Shaping a nanobody against an anti-sigma regulatory factor

The target is an anti-sigma regulatory factor from Pseudonocardia, or possibly one domain of it. Its site is mostly helical, with neighbouring strand and loop residues. The binder is a nanobody with three binding loops, CDR1 to CDR3.

Target sequence: MVTVPVRPDPHPVGDPPDAQAWGREPAADGPLLEHRFPGEAARLAAARRELGAWAAATGLDEETVEDLLLASYEAMVNAAEHAYTDGERPVDLSAVCTAGGCVLVTVRDEGRWRPIPADPGHRGRGLAMITNLGDHAEIERGPGGTTVSLWWRR

Starting nanobody: QVQLQESGGGLVMTGGSLRLSCAVSGRISLINMFAWFRQAPGKEREFVSGMYRRTQTTYSADSVKDRFTISRDKTKNTVYLQMNSLKPEDTAVYYCAAILPDGPPGPPDEEDYYYWGQGTQVTVSS

A model of the two together, with the target as the first chain:
């Protein structure tokens, strides 16, 4: 039997988030990636490959690029699942270097609004993993879809 | 899959120093935190020191925080435990562990969230 302490905070209490660092404003003349595509497996895989090449060119180290890709791909898979009843509903992927010195990846779906599932575990596991892989995360849900925004410091 | 392999244990005199290594292989993105645990004979395994992978923020059990330092070399994928001012009560098998990102709300099952090495013996003699 393994005795462990109370699980430590994956983002320990310390400096509060720098509101300017977590801004969305693109850096002037910074690199930009924008894709809008149907949520099919081949298109998700292609988007991931292009995002990887884009992210590597931003100066992020290799470990951070892998974190970005894993979190972003999981977000894209979730977006595709939200749009499953209409396979033609798009997934929006964007990536920018922000004025605050971060890389921001945004994944949005326009999935059909539906009631919160009776199984509360449905919304938890993938999203918790996604948020732990970034330096900051914001998740917005509404009747028009879900937007996941993830930041990595450069 | 993540694999962990400790090395660097051995016999050392009271007051001495020892550096443990933990070679990490596999998918690093699956790891939220690296940690060292130890188990003395007849006792339960206890937390020693931990480091969050992304932030590199560290913390240690009160009994060792002034003497032990966890660190990581990203280029070698190796986590270290530098142990200074060793005491006989530090004698234990030391384990490297990797903690997965949290799941949904509610307490996680610890066995699902930890990868473990096989351990390395540290013996501190008077």
């Amino acid at each position: 039997m393994v005795t462990v302490p109370v699980r430590p905070d994956p983002h320990p209490v310390g400096d509060p988030p720098d509101a300017q660092a977590w801004g969305r404003e693109p850096a002037a003349d910074g690199p930009l990636l924008e894709h809008r595509f149907p949520g099919e497996a081949a298109r998700l895989a292609a988007a991931r490959r292009e995002l990887g090449a884009w992210a590597a060119a931003t100066g992020l180290d290799e470990e951070t690029v892998e974190d970005l890709l894993l979190a972003s791909y999981e977000a894209m898979v979730n977006a595709a699942e939200h749009a499953y009843t209409d396979g033609e509903r798009p997934v929006d992927l964007s990536a920018v270097c922000t004025a605050g010195g971060c890389v921001l990846v945004t994944v949005r779906d326009e999935g059909r609004w539906r009631p919160i599932p009776a199984d509360p575990g449905h919304r938890g596991r993938g999203l918790a993993m996604i948020t732990n892989l970034g330096d900051h995360a914001e998740i917005e849900r509404g009747p028009g879809g879900t937007t996941v925004s993830l930041w990595w410091r450069r | 899959q993540v694999q962990l392999q400790e090395s660097g244990g051995g016999l050392v005199m009271t007051g001495g120093s020892l550096r443990l290594s933990c070679a990490v292989s596999g998918r690093i993105s699956l790891i939220n935190m690296f940690a060292w645990f130890r188990q003395a004979p007849g006792k339960e395994r206890e937390f020693v020191s931990g480091m969050y992978r992304r932030t590199q923020t560290t913390y240690s059990a009160d009994s060792v925080k002034d003497r032990f330092t966890i660190s990581r070399d990203k280029t070698k994928n190796t986590v270290y435990l530098q142990m200074n001012s060793l005491k006989p009560e530090d004698t234990a098998v030391y384990y490297c562990a990797a903690i997965l990102p949290d799941g949904p709300p509610g307490p996680p099952d610890e066995e699902d969230y930890y990868y473990w090495g096989q351990g390395t013996q540290v013996t501190v003699s008077s």

Numbering is sequential along each chain. All structures and binding effects here are computed, not measured.

Initially, binder S29, R53, R54, R72 and K74 meet an acidic patch formed by target D61, E63, D67 and D135. Binder P101 rests on target M129 and N132, while other side chains touch the target's N-terminal stretch. Each design makes swaps in the baseline, the best binder so far, and is compared with it.

The binder with I28V, P101Y and P104V should bind more tightly than the starting nanobody. In CDR3, Y101 lies against target N132 and L133, while V104 takes over the contact with target M129. Wider hydrophobic coverage may explain the gain, as V28 in CDR1 still only grazes target E63. This design becomes the baseline.

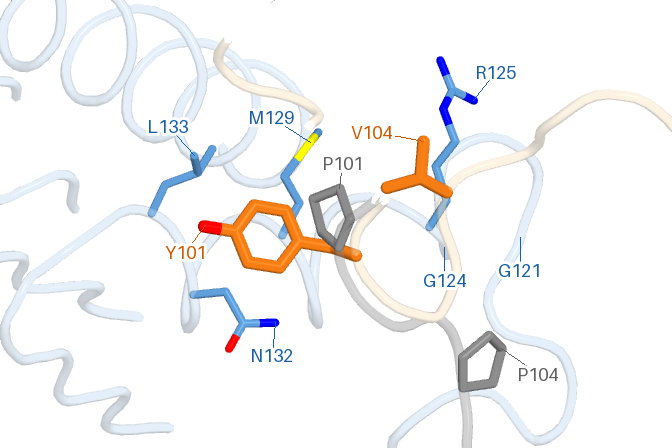
P101Y and P104V near target M129, N132 and L133, with old side chains gray, new ones orange and target residues blue. Only one of the repeated predictions is pictured each time, with dashes for its possible hydrogen bonds; a bond that most other predictions lack is treated as absent in the text.

Predicted affinity following M33I, T55S, Q56G and V104N turns out higher. Binder position 33 loses target P8, position 104 loses target M129, and the CDR2 swaps make no lasting contact. Binder R54 moves a hydrogen bond from the target's L133 backbone to T64. These contacts do not readily explain the gain, but all four swaps carry forward.

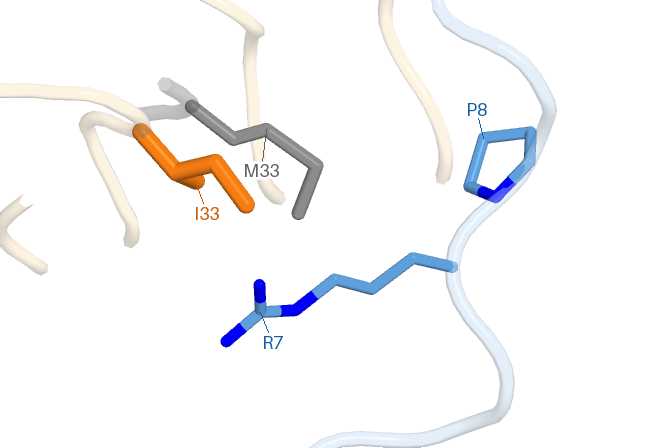
M33I beside target R7 and P8.

What V28N, S29K and R53H are expected to do is reduce binding sharply. No reliable complex emerges. In the baseline, binder S29 hydrogen-bonds to target D67, and R53 forms salt bridges with target E63 and D67. Histidine is shorter and mostly neutral, so it probably cannot replace that arginine. The baseline stays.

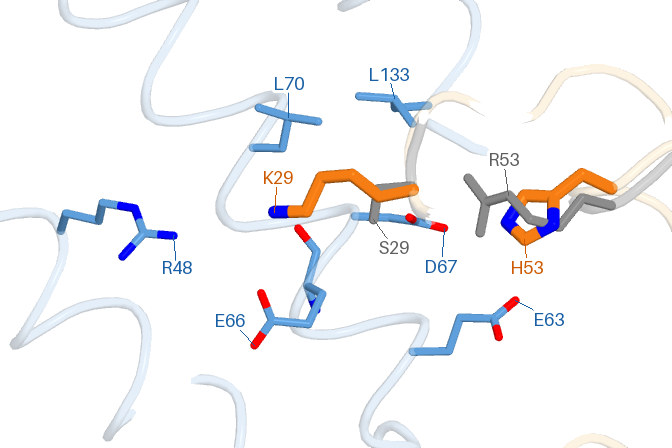
S29K and R53H laid onto the baseline pose, near target E63, E66 and D67.

In the calculations, S29D, Y52V, Y59H and I99V weaken binding greatly. The binder finds no convincing placement, and the swaps are dropped. Aspartate at 29 would face target D67, inviting repulsion, and the tyrosine swaps shrink side chains that cover target P8. Either could contribute.

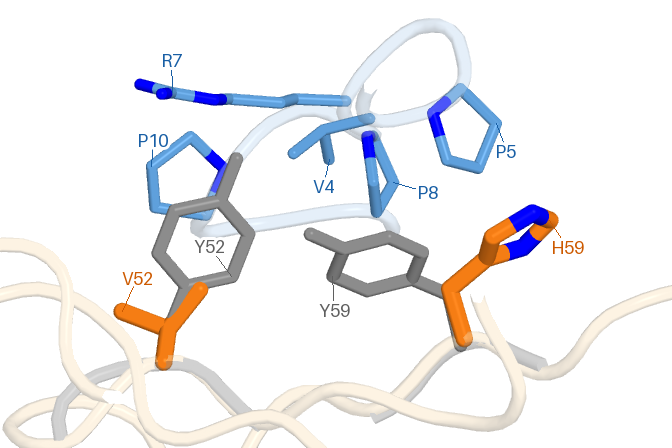
Y52V and Y59H laid onto the baseline pose, near target P8 and P10.

The binder with Y52E, R54K, Y101P and E110D should bind less tightly than the baseline. The pose shifts. Binder E52 trades packing on target P8 and P10 for a salt bridge to target R7. Binder K54 keeps the bridges to target D67 and D135 but loses T64, while P101 lets go of target N132 and L133. The new charge pair apparently does not repay these losses, and the baseline stands.

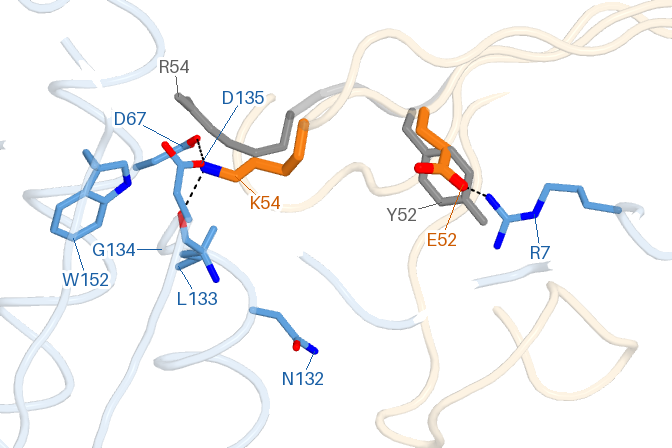
R54K and Y52E with target R7, D67 and D135.

Modelled affinity following Y101A and P108S turns out higher. Binder A101 still touches target L133 and hydrogen-bonds to target N132 through its own backbone, while S108 brushes target V4. The pose shifts, bringing binder N32 against target N132 and binder D102 into a salt bridge with target R125. A smaller side chain at 101 may allow this seating. Both swaps join the baseline.

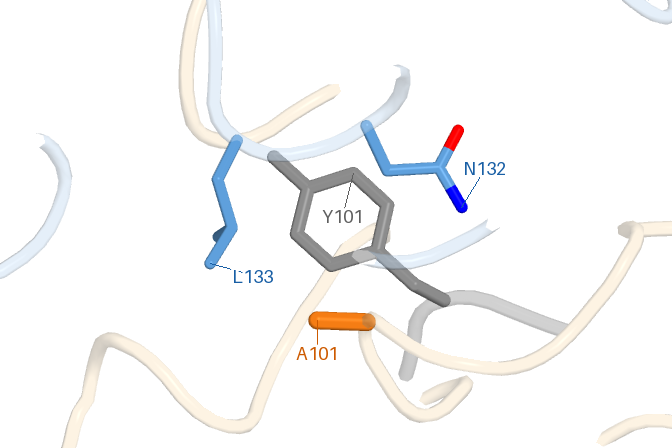
Y101A beside target N132 and L133.

The predicted effect of R54W, T57Y, D102Y and G103T is to cut binding severely. No dependable pose is found. Aromatic rings replace the charges that pair binder R54 with target D67 and D135, and binder D102 with target R125, a likely cause. The design is set aside.

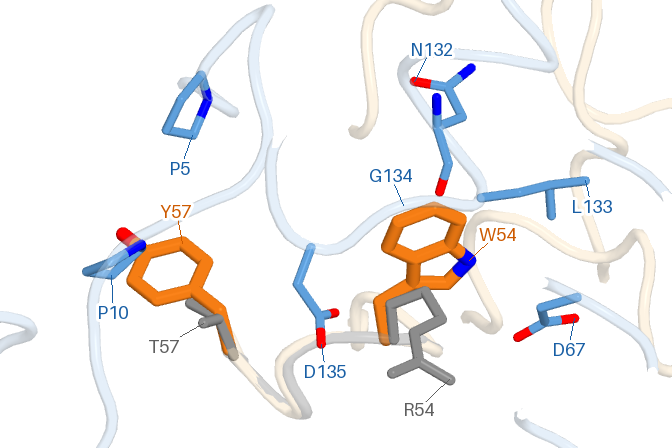
R54W and T57Y laid onto the baseline pose, near target P10, D67 and D135.

Computation suggests that V28S and R54N weaken binding drastically. With no credible complex, the baseline is kept. Asparagine lacks the charge and reach that let binder R54 span target T64, D67 and D135. Serine also removes the hydrophobic packing that binder V28 now makes on target E63.

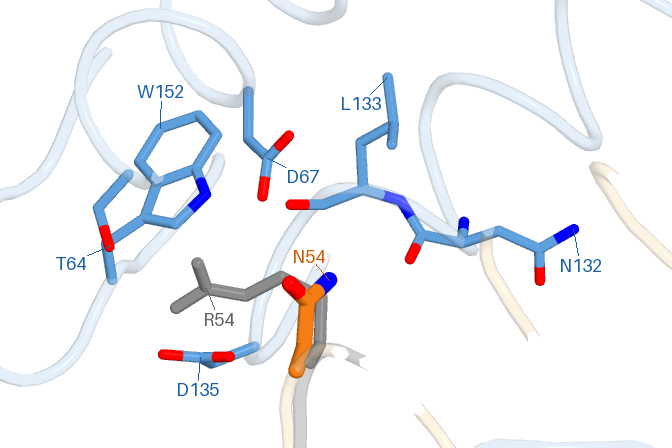
R54N laid onto the baseline pose, near target T64, D67 and D135.

The binder with I33L, R53D, G103S and G106E should bind far less tightly. Its placement is uncertain, and none of the swaps is retained. Charge reversal is the main suspect, since binder D53 would face the acidic target E63 and D67.

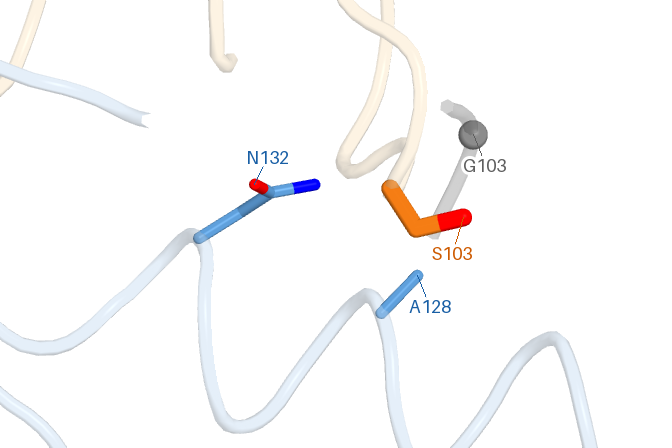
G103S laid onto the baseline pose, near target A128 and N132.

Computed affinity following R53K, T57F, D102I and P107L turns out much lower. No trustworthy pose results, so the baseline holds. Lysine keeps the charge at 53, but isoleucine at 102 cannot form a salt bridge with target R125, which may be the costlier change.

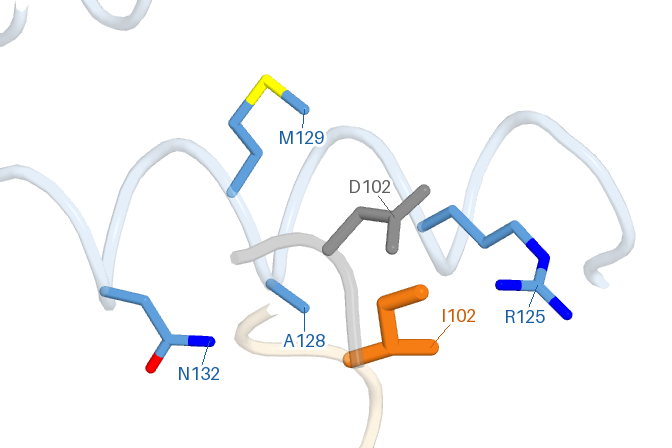
D102I laid onto the baseline pose, near target R125 and M129.

What R54Q, A101T and N104Y do in the prediction is reduce binding steeply. Binder T101 adds packing on target M129, and Y104 settles on target A128. However, neutral Q54 retains only a hydrogen bond to target D135, and binder N32 and D102 lose some packing. Extra hydrophobic contact seems a poor substitute for the arginine's salt bridges. The swaps are discarded.

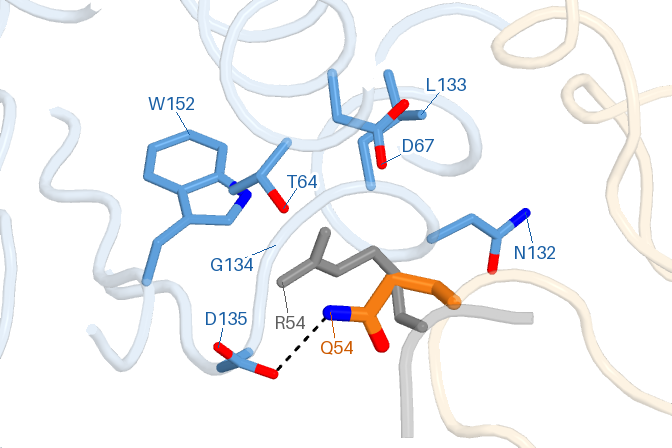
R54Q with target T64, D67, L133 and D135.

I33V, R53K and P107I are predicted to leave binding about unchanged. In a shifted pose, binder K53 bridges to target D67 but not E63, and binder S29 trades its hydrogen bond for packing on target E66. Positions 33 and 107 stay clear of the target. Lysine thus appears workable at 53, so it probably does not explain the earlier R53K design's result alone. The baseline remains.

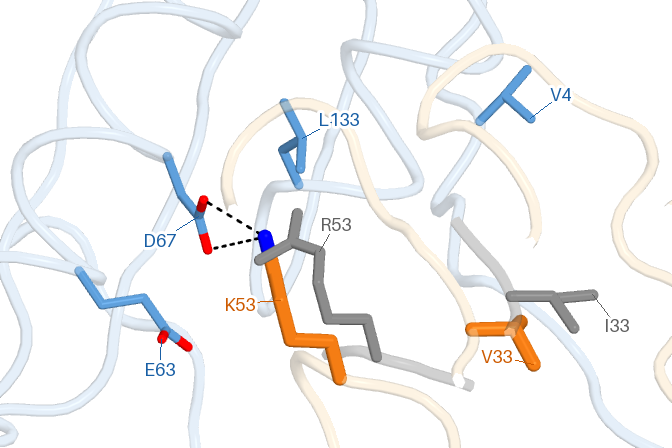
R53K and I33V with target V4, E63 and D67.

The binder with R53Y, R54A and G103S should bind much more weakly. It has no reliable pose and is not kept. Losing the neighbouring CDR2 arginines strips much of the positive charge facing the target's acidic patch, a plausible explanation.

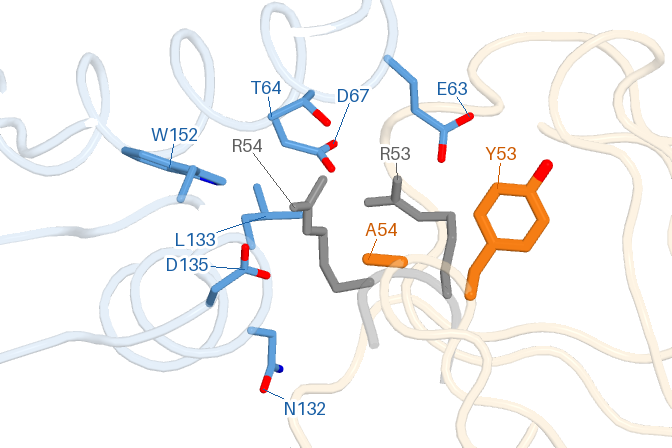
R54A and R53Y laid onto the baseline pose, near target E63, D67 and D135.

Predicted affinity following L100A, G103F, P105G and D109I turns out higher. Binder F103 preserves the backbone hydrogen bond to target N132, and the other swapped residues make no steady contact. The unchanged binder N104 now packs on target A128 and hydrogen-bonds to target N132, so the swaps may help by reshaping CDR3. This design becomes the baseline.

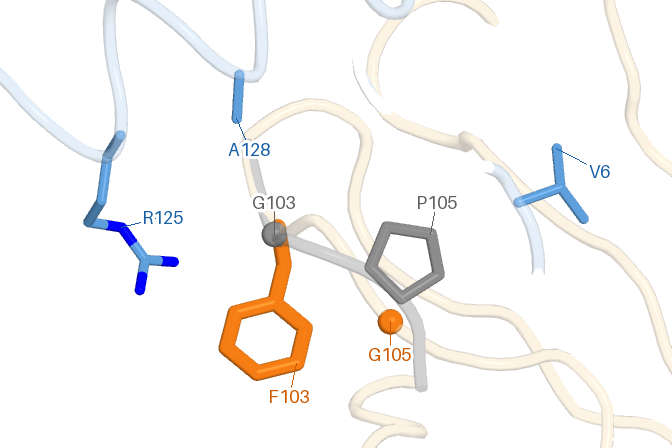
G103F and P105G near target V6, R125 and A128.

What E110P, D112N and Y114K are expected to do is leave binding much as it was. These CDR3 positions lie off the interface before and after, which probably explains why their changes in charge matter little. The baseline is unchanged.

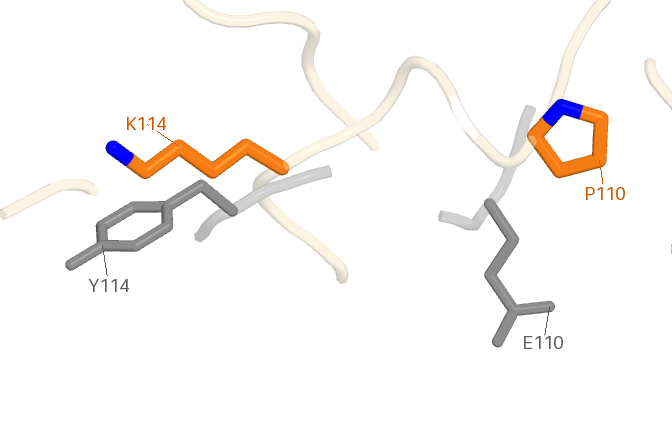
Y114K and E110P, with no target residue close enough to draw.

In the modelling, S29Y, R53H and S108E weaken binding greatly. No convincing complex forms, and the swaps are dropped. Tyrosine may crowd the spot where binder S29 meets target E66 and D67, while histidine again removes a dependable charge at 53.

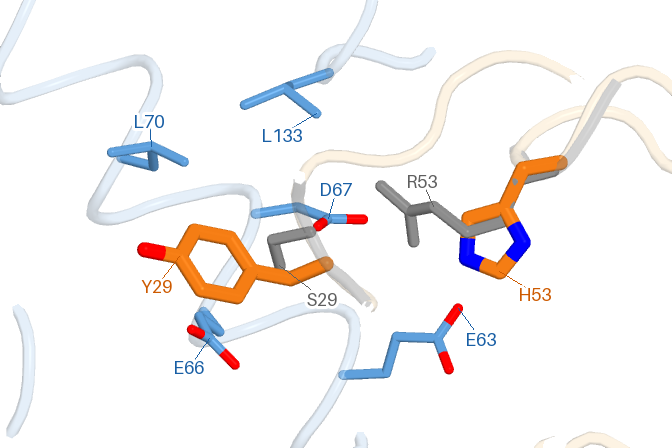
S29Y and R53H laid onto the baseline pose, near target E63, E66 and D67.

The best design overall is the baseline reached with L100A, G103F, P105G and D109I. It also carries I28V, M33I, T55S, Q56G, P101A, P104N and P108S. It is predicted to bind far better than the starting nanobody, with a confidently modelled interface.

Final nanobody: QVQLQESGGGLVMTGGSLRLSCAVSGRVSLINIFAWFRQAPGKEREFVSGMYRRSGTTYSADSVKDRFTISRDKTKNTVYLQMNSLKPEDTAVYYCAAIAADFNGGPSIEEDYYYWGQGTQVTVSS

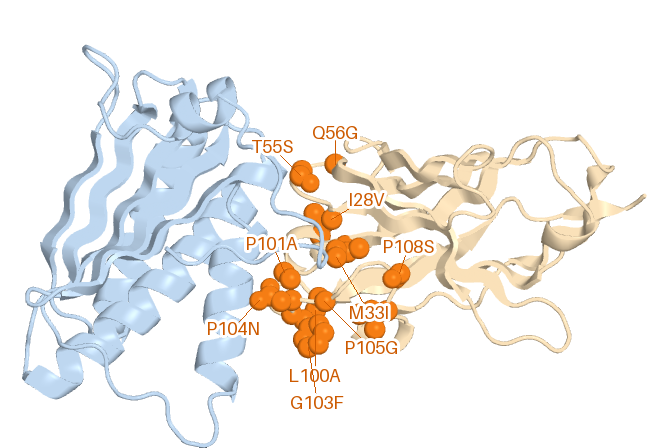
The final complex, target pale blue and binder pale orange, with side chains that differ from the start as orange spheres.

Because swaps always come in groups, lessons about single positions are inferences. Above all, the predictions favor positive charge against the target's acidic patch. Binder position 54 suits arginine, which reaches target T64, D67, L133 and D135, and every design replacing it fares worse. Position 53 suits arginine or lysine facing target D67. Binder R27, R72 and K74 add salt bridges to target E66, E63 and D61, respectively, while V28 and a small, polar S29 fit alongside.

On the target helix running from R125 to L133, the predictions favor a small residue at binder position 101, aspartate at 102 opposite target R125, and hydrogen bonds to target N132 from N104 and the backbone at 101 and 103. Position 103 can accommodate a large side chain. The changes to avoid are neutral or acidic residues at 53 and 54, bulky or charged ones at 29, and loss of the acid at 102.